# Mutations in an antibody Fv directed at a helix-turn-helix domain protein

The starting Fv covered a largely helical surface of the target, a helix-turn-helix domain protein, where charged and nonpolar side chains lay beside a short polar loop. All structures and binding effects here are model predictions, and experiments might show otherwise.

Target sequence: MKYNEILRKERKKRNIKVKDLAEVLNVKEDTYYKYEQGKNEPDLDTMIKLADYYNVSMDYISGRYEDKRNKDT

Starting Fv: VH: QVQLVQSGAEVKKPGSSVKVSCKASGYIFNLRGINWVRQAPGQGLEWMGRVYSEVGYTDYAEKFKKRVTITADKSTSTAYMELSSLRSEDTAVYYCARYNPRLLTIAYWGQGTLVTVSS VL: EIVLTQSPDFQSVTPKEKVTITCSANSALNIVYWYQQKPDQSPKLWVHGKKPYESGVPSRFSGSGSGTDFTLTINSLEAEDAATYYCHHDYKSQATFGGGTKVEIK

Modelled complex:
Amino acid sequence: MKYNEILRKERKKRNIKVKDLAEVLNVKEDTYYKYEQGKNEPDLDTMIKLADYYNVSMDYISGRYEDKRNKDT
Amino acid sequence: QVQLVQSGAEVKKPGSSVKVSCKASGYIFNLRGINWVRQAPGQGLEWMGRVYSEVGYTDYAEKFKKRVTITADKSTSTAYMELSSLRSEDTAVYYCARYNPRLLTIAYWGQGTLVTVSS
Amino acid sequence: EIVLTQSPDFQSVTPKEKVTITCSANSALNIVYWYQQKPDQSPKLWVHGKKPYESGVPSRFSGSGSGTDFTLTINSLEAEDAATYYCHHDYKSQATFGGGTKVEIK
């Protein structure tokens, strides 16, 4: 599963509006939609924030592994 | 319930280095986004940089990037900030600070560490 | 780099009157954050964008603005609100603060 599909899945699972997410990420809504479409890649800072926001690992959210989140430690 | 406890005050000579520690405790999943912010006496807040301990990635403010090194030790839940080539204008309170991951901004601050640089 | 410029540097305000603090960015932002700091204390997150960050922050505090101009408002100043207020952003791998605005009771 590629990063863009993971971003869309995690957002929709939590019923989060793009408007609200784009606001806290300091990006335009159109820019965020392009992340979920795979047309633009988020920079590393934005990906780290998304991983933190969803409480998942960087390996998961980047599409490297299928581990959906860090285990609680 | 997140607590950040910093090491004690230090007095340093110009040209030396200081390393301040920041131990995280309470309900914290990791040390992601431990920021360092300083405040000179009577002055404002100045962001120095941060470390993302999960990936070992750092961001530095341009002003400090040649003199500051920010690290984290996951096994002890401790972040470190080391500032080299100290000058008198580096006299300040140094804070560590962590994001609230739901707010995506700094929400948890250490108590601060006074570093005094004098000859 | 994104620079936040606060105005004024200092205000002395009669209790119960309105306080307005401005924060101007040199490029567009969607959101800024406001921190309160009292003497000899660590800063505290106070306003998250437009609203108090939690119920412990009085409802008399609010934020407004978008683009390059942002405002923190205290609708009716109380004595306990005397502090220094900082605006803050976190964007493009930088997380800078405004210069601060000290608010005192007249």
């Amino acid at each position: 599963m590629k990063y863009n599909e993971i971003l869309r899945k995690e957002r929709k699972k939590r019923n989060i509006k793009v408007k609200d997410l784009a606001e806290v990420l300091n990006v335009k809504e159109d820019t965020y939609y392009k992340y979920e479409q795979g047309k633009n890649e988020p920079d590393l800072d934005t990906m780290i924030k998304l991983a933190d926001y969803y409480n998942v690992s960087m390996d998961y959210i980047s599409g490297r592994y299928e581990d959906k989140r860090n285990k609680d430690t | 319930q997140v607590q950040l406890v910093q090491s004690g005050a230090e007095v340093k000579k110009p040209g030396s280095s200081v390393k301040v520690s920041c131990k995280a405790s309470g309900y914290i999943f990791n040390l992601r986004g431990i920021n360092w912010v300083r405040q000179a006496p009577g002055q404002g807040l100045e962001w120095m940089g941060r470390v993302y301990s999960e990936v070992g990635y750092t961001d530095y403010a341009e002003k400090f990037k040649k003199r500051v090194t920010i690290t984290a030790d996951k096994s002890t839940s401790t972040a470190y900030m080391e500032l080299s080539s100290l000058r008198s204008e580096d006299t300040a309170v140094y804070y560590c600070a962590r994001y609230n991951p739901r707010l995506l901004t700094i929400a948890y601050w250490g108590q601060g560490t006074l570093v005094t640089v004098s000859s | 780099e994104i620079v936040l410029t606060q105005s004024p540097d200092f205000q002395s305000v009669t209790p119960k009157e309105k306080v307005t603090i401005t924060c101007s960015a040199n490029s567009a932002l969607n959101i800024v954050y406001w921190y309160q700091q009292k003497p000899d204390q660590s800063p505290k997150l106070w306003v998250h964008g437009k609203k108090p960050y939690e119920s412990g922050v009085p409802s008399r505090f609010s934020g407004s603005g978008s683009g390059t101009d942002f405002t923190l408002t205290i609708n009716s100043l109380e004595a306990e609100d005397a502090a220094t207020y900082y605006c803050h952003h976190d964007y493009k791998s930088q997380a800078t603060f405004g210069g601060g605005t000290k608010v005192e009771i007249k």

Residues are numbered sequentially along each chain, and those marked heavy or light, like all mutated residues, belong to the Fv. The heavy chain mainly faced the target helix bearing L44, D45, I48, K49, D52 and Y53, while the light chain reached target E23, N26, V27 and K49. Each candidate was compared with the parent sequence, meaning the best design up to that point.

## 1. Heavy D59I + light L29F

Heavy D59I + light L29F left predicted binding essentially unchanged, and the parent sequence was kept. In CDR-H2, isoleucine replaced an acid lying near target D45 with a nonpolar contact, while the CDR-L1 phenylalanine rested against target N26 as leucine had. Neighboring heavy residues gained contacts, but light D90 lost its backbone hydrogen bond to target K49, so the effects may have canceled.

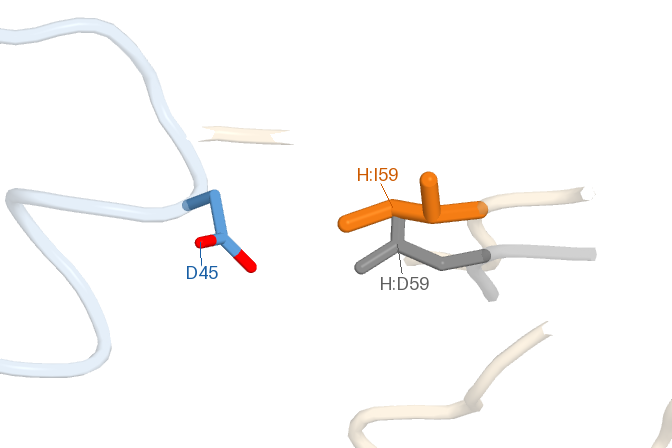
Heavy D59I beside target D45, with the old side chain in gray, the new one in orange and target residues in blue. Dashes in these pictures mark polar contacts in a single prediction; the text goes by what most predictions agree on, which may be fewer bonds.

## 2. Heavy R50Q + heavy Y57E

Heavy R50Q + heavy Y57E was predicted to destabilize the complex greatly and was discarded. In the parent's CDR-H2, R50 formed a salt bridge with target D45, and Y57 covered target L44 and I48. The candidate could not be placed reliably. Removing a positive charge and adding an acid near this acidic, partly nonpolar patch could both have contributed.

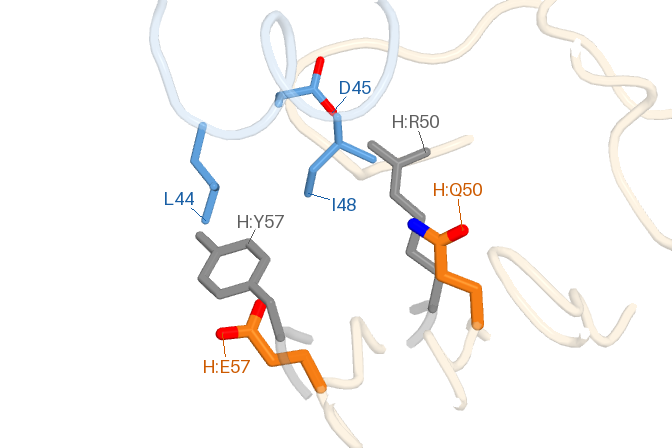
Heavy R50Q + heavy Y57E with target L44, D45 and I48.

## 3. Heavy L104I + light N30D

A large predicted loss followed heavy L104I + light N30D, which yielded no dependable binding mode and was dropped. Heavy L104 in CDR-H3 had nestled against target V24, K49 and Y53, and light N30 in CDR-L1 had hydrogen-bonded with target N26 and V27. Isoleucine branches closer to the backbone, and aspartate cannot donate side-chain hydrogen bonds; either difference might have mattered.

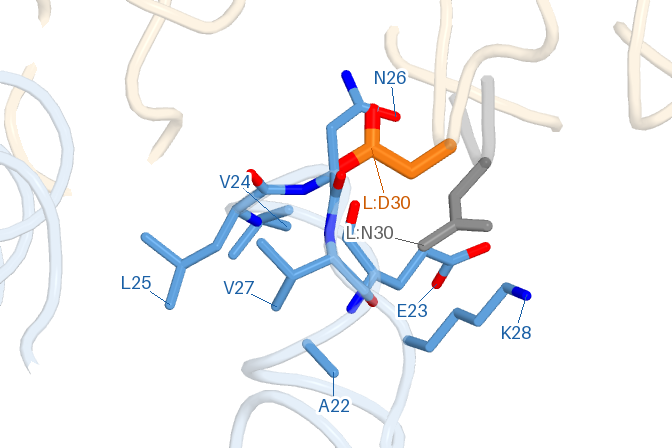
Light N30D, overlaid on the parent's pose, with target residues A22 through K28.

## 4. Heavy L104S + light S93D

Heavy L104S + light S93D also gave a large predicted loss and was set aside, its position on the target uncertain. Serine offered little of the nonpolar bulk that leucine had placed against target V24 and Y53. In CDR-L3, S93 had only grazed target D45, which an aspartate might repel.

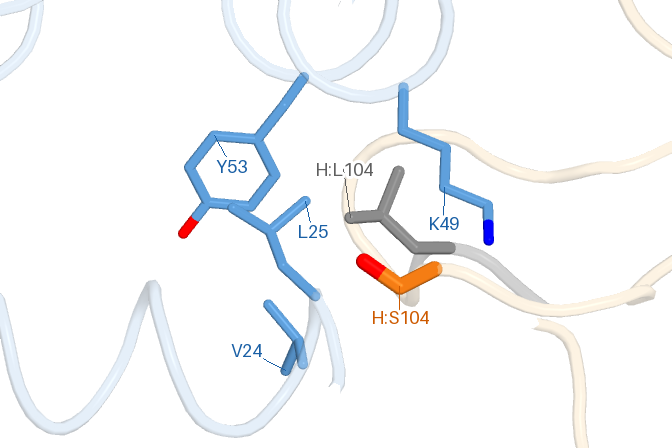
Heavy L104S, overlaid on the parent's pose, with target V24, L25, K49 and Y53.

## 5. Heavy P101G + light H48E

Heavy P101G + light H48E was predicted to stabilize the complex and became the parent sequence. The CDR-H3 proline had leaned on target D52, whereas glycine only brushed D52 and Y53. The light framework position went from a marginal contact with target V24 to no consistent contact. Elsewhere, some light-chain backbone hydrogen bonds disappeared, but heavy E54 reached target S57 and M58, and heavy I28 reached target D72. The benefit may have come from this resettling, and could not be assigned to either mutation.

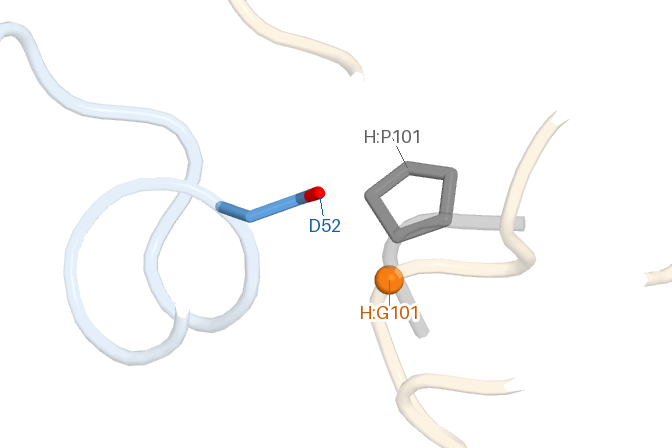
Heavy P101G beside target D52.

## 6. Heavy Y52K

Heavy Y52K produced a large predicted loss and was rejected. Like the CDR-H2 tyrosine, lysine touched target I48, and it added a salt bridge to target D45. However, heavy E54 lost its contact with target S57 and its hydrogen bond to M58. The new ion pair apparently could not substitute for the aromatic ring.

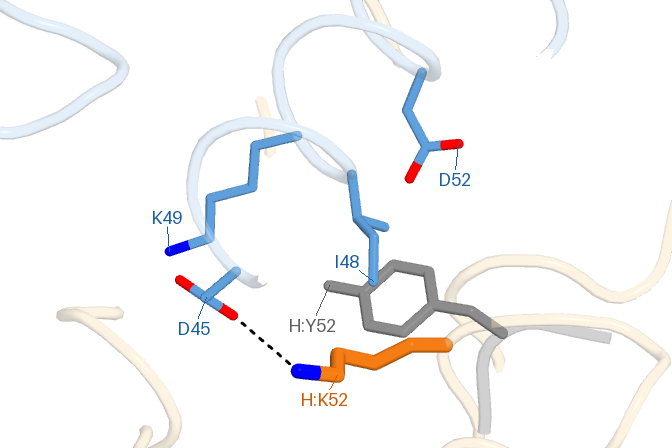
Heavy Y52K among target D45, I48, K49 and D52.

## 7. Light I31N

Light I31N was predicted to destabilize the complex and was not retained. The CDR-L1 isoleucine had lain against target E23, whereas asparagine merely skimmed E23 and N26. Nonpolar contact along the glutamate probably served better than a polar amide.

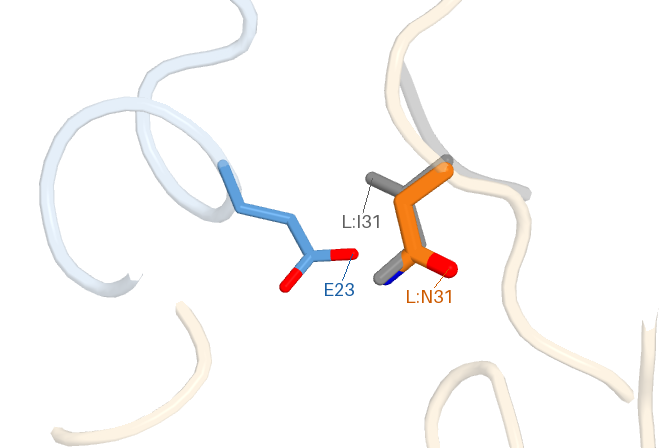
Light I31N beside target E23.

## 8. Heavy Y52E

With heavy Y52E, the predicted loss was large, and the parent sequence stood. No reliable pose emerged once the ring against target I48 was replaced. Nearby target D45 and D52 may have repelled the glutamate, but since lysine also fared badly, loss of the tyrosine was the simpler explanation.

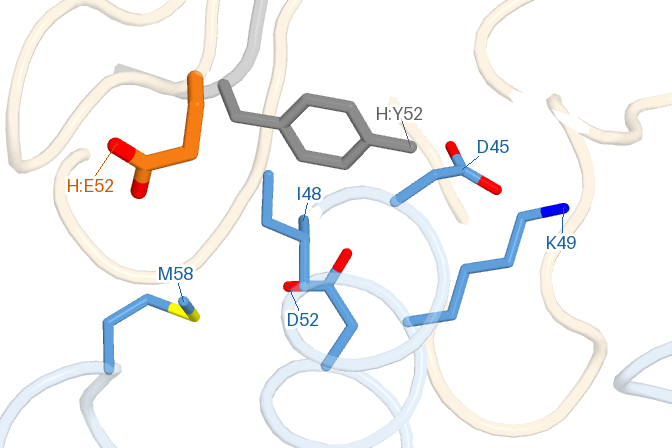
Heavy Y52E with target D45, I48, K49, D52 and M58.

## 9. Heavy R102F + light N30H

Heavy R102F + light N30H was predicted to destabilize the complex strongly and was dropped. The CDR-H3 position was peripheral with either side chain. Light H30 kept hydrogen bonds to target N26 and V27 and reached K28, but gave up asparagine's bond to the A22 backbone and its contact with E23. The salt bridge from light K92 to target D43 also vanished, so the cost may have been spread across the interface.

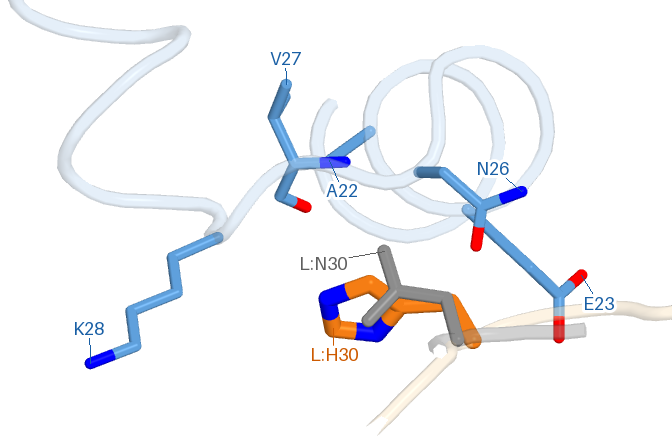
Light N30H with target A22, E23, N26, V27 and K28.

## 10. Light N30Y + light I31Q

Light N30Y + light I31Q brought a predicted loss and was not carried forward. Tyrosine lay across target N26, V27 and K28 without any of asparagine's hydrogen bonds. Glutamine exchanged isoleucine's nonpolar contact with target E23 for a hydrogen bond to its backbone, which seemingly did not compensate. Light K92 again parted from target D43.

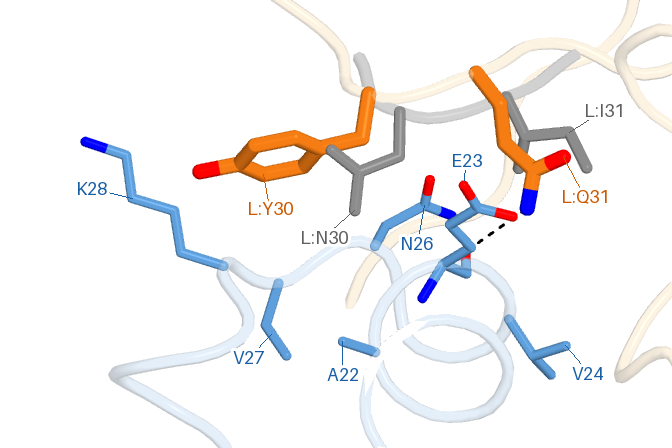
Light N30Y + light I31Q with target A22, E23, V24, N26, V27 and K28.

## 11. Light K92Y

For light K92Y, the outcome was a predicted loss, leaving the parent sequence in place. The CDR-L3 lysine had supplied a salt bridge to target D43 and a backbone hydrogen bond to target K49. Tyrosine made only glancing contacts with D43, D45 and K49, suggesting that this acidic edge favored a positive charge.

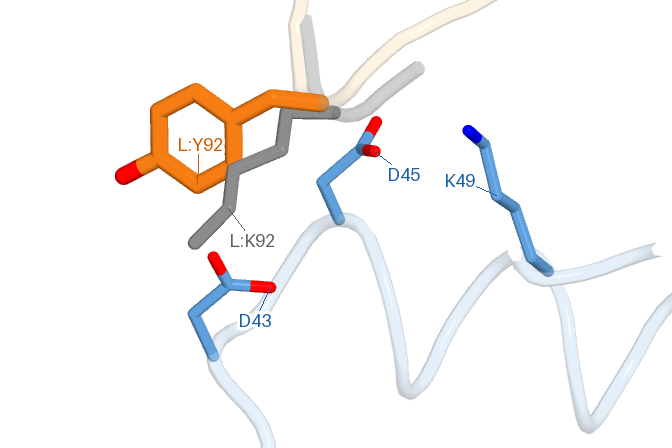
Light K92Y near target D43, D45 and K49.

## 12. Heavy R32K

Heavy R32K gave a predicted gain and was adopted into the parent sequence. In CDR-H1, lysine preserved arginine's salt bridge, backbone hydrogen bond and close contact with target D52. Elsewhere, heavy I28 left target D72, and heavy E54 came near the like-charged target D59. These contacts did not explain the improvement.

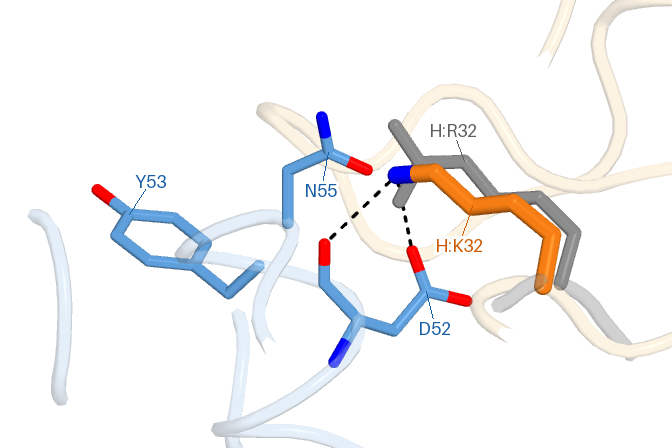
Heavy R32K with target D52, Y53 and N55.

## 13. Heavy E54N

Heavy E54N was predicted to destabilize the complex substantially and was discarded. The CDR-H2 glutamate had contacted target S57 and hydrogen-bonded to the M58 backbone. Asparagine bonded with target D52 instead, the Fv shifted, and heavy L31 lost target N55 and S57. Glutamate's reach probably helped hold the pose, outweighing any repulsion from target D59.

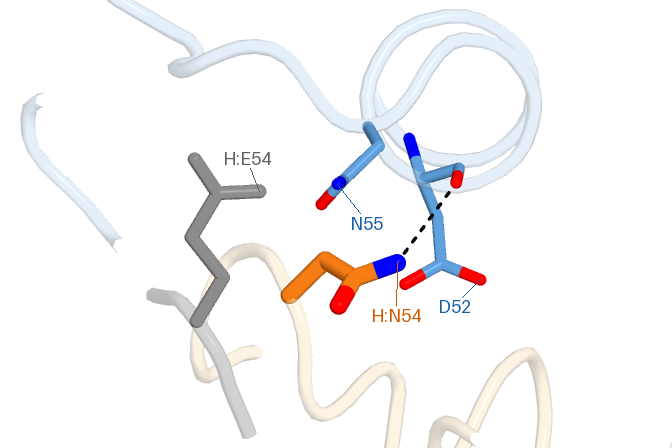
Heavy E54N with target D52 and N55, with the parent Fv overlaid on the new pose.

## 14. Heavy N30T + heavy Y99V

A predicted gain accompanied heavy N30T + heavy Y99V, and this candidate became the parent sequence. Heavy position 30 in CDR-H1 made no lasting target contact before or after, and heavy position 99 in CDR-H3 remained at the fringe of target D52. Heavy K32 acquired a hydrogen bond to target N55, hinting at an indirect effect on loop placement from one or both mutations.

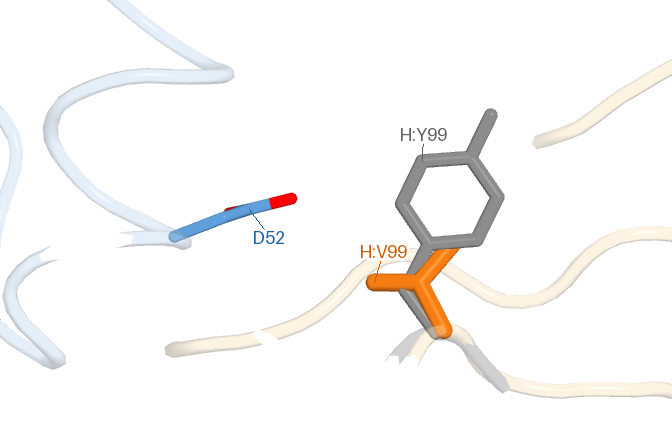
Heavy Y99V near target D52.

## 15. Heavy Y57L + light N30P

Heavy Y57L + light N30P incurred a large predicted loss and was rejected. Leucine scarcely reached target L44 and I48, which tyrosine had covered. Proline, lacking both a side-chain amide and a backbone NH, kept contact with target N26 but none of asparagine's hydrogen bonds. Either change could have been responsible.

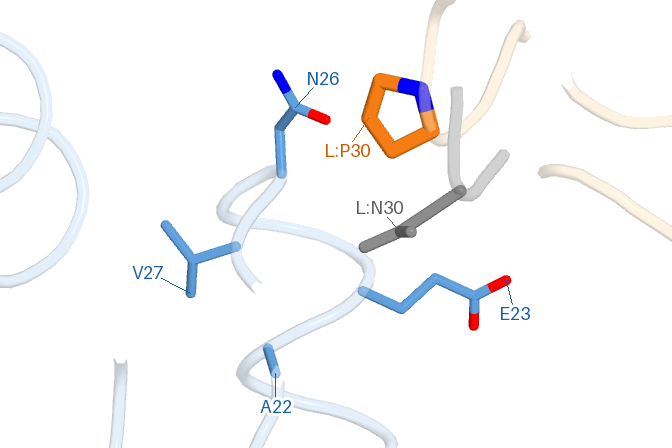
Light N30P with target A22, E23, N26 and V27.

## Final design and target preferences

Candidate 14 was the best design, carrying heavy N30T + R32K + Y99V + P101G and light H48E. It showed a large predicted gain over the starting Fv and a confidently modeled interface.

Final Fv: VH: QVQLVQSGAEVKKPGSSVKVSCKASGYIFTLKGINWVRQAPGQGLEWMGRVYSEVGYTDYAEKFKKRVTITADKSTSTAYMELSSLRSEDTAVYYCARVNGRLLTIAYWGQGTLVTVSS VL: EIVLTQSPDFQSVTPKEKVTITCSANSALNIVYWYQQKPDQSPKLWVEGKKPYESGVPSRFSGSGSGTDFTLTINSLEAEDAATYYCHHDYKSQATFGGGTKVEIK

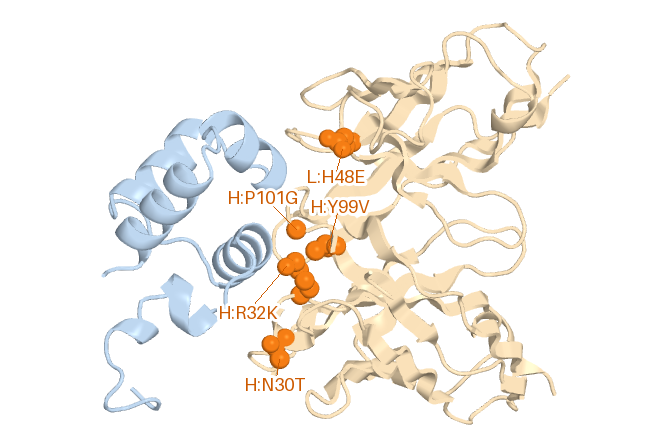
The final complex, with the target in pale blue, the Fv in pale orange and side chains that differ from the start as orange spheres.

The predictions favored positive charges opposite the target's acids: lysine at heavy 32 for D52, lysine at light 92 for D43 and, less certainly, arginine at heavy 50 for D45. Light D90 paired in turn with target K49. Nonpolar contact came from tyrosines at heavy 52 and 57 over target I48 and L44, leucine at heavy 104 against V24, L25 and Y53, and isoleucine at light 31 along E23. At the ends of the site, the favored groups bonded to the target backbone: asparagine at light 30 to A22 and V27, and glutamate at heavy 54 to M58. The evidence for heavy 50, 57 and 104 and light 30 came only from paired mutations.

The predictions argued against either charge at heavy 52, polar replacements at light 31, shortening and neutralizing heavy E54, and trading hydrogen bonds or salt bridges for bulk. They favored keeping the chemistry of these anchors while making conservative or peripheral changes around them.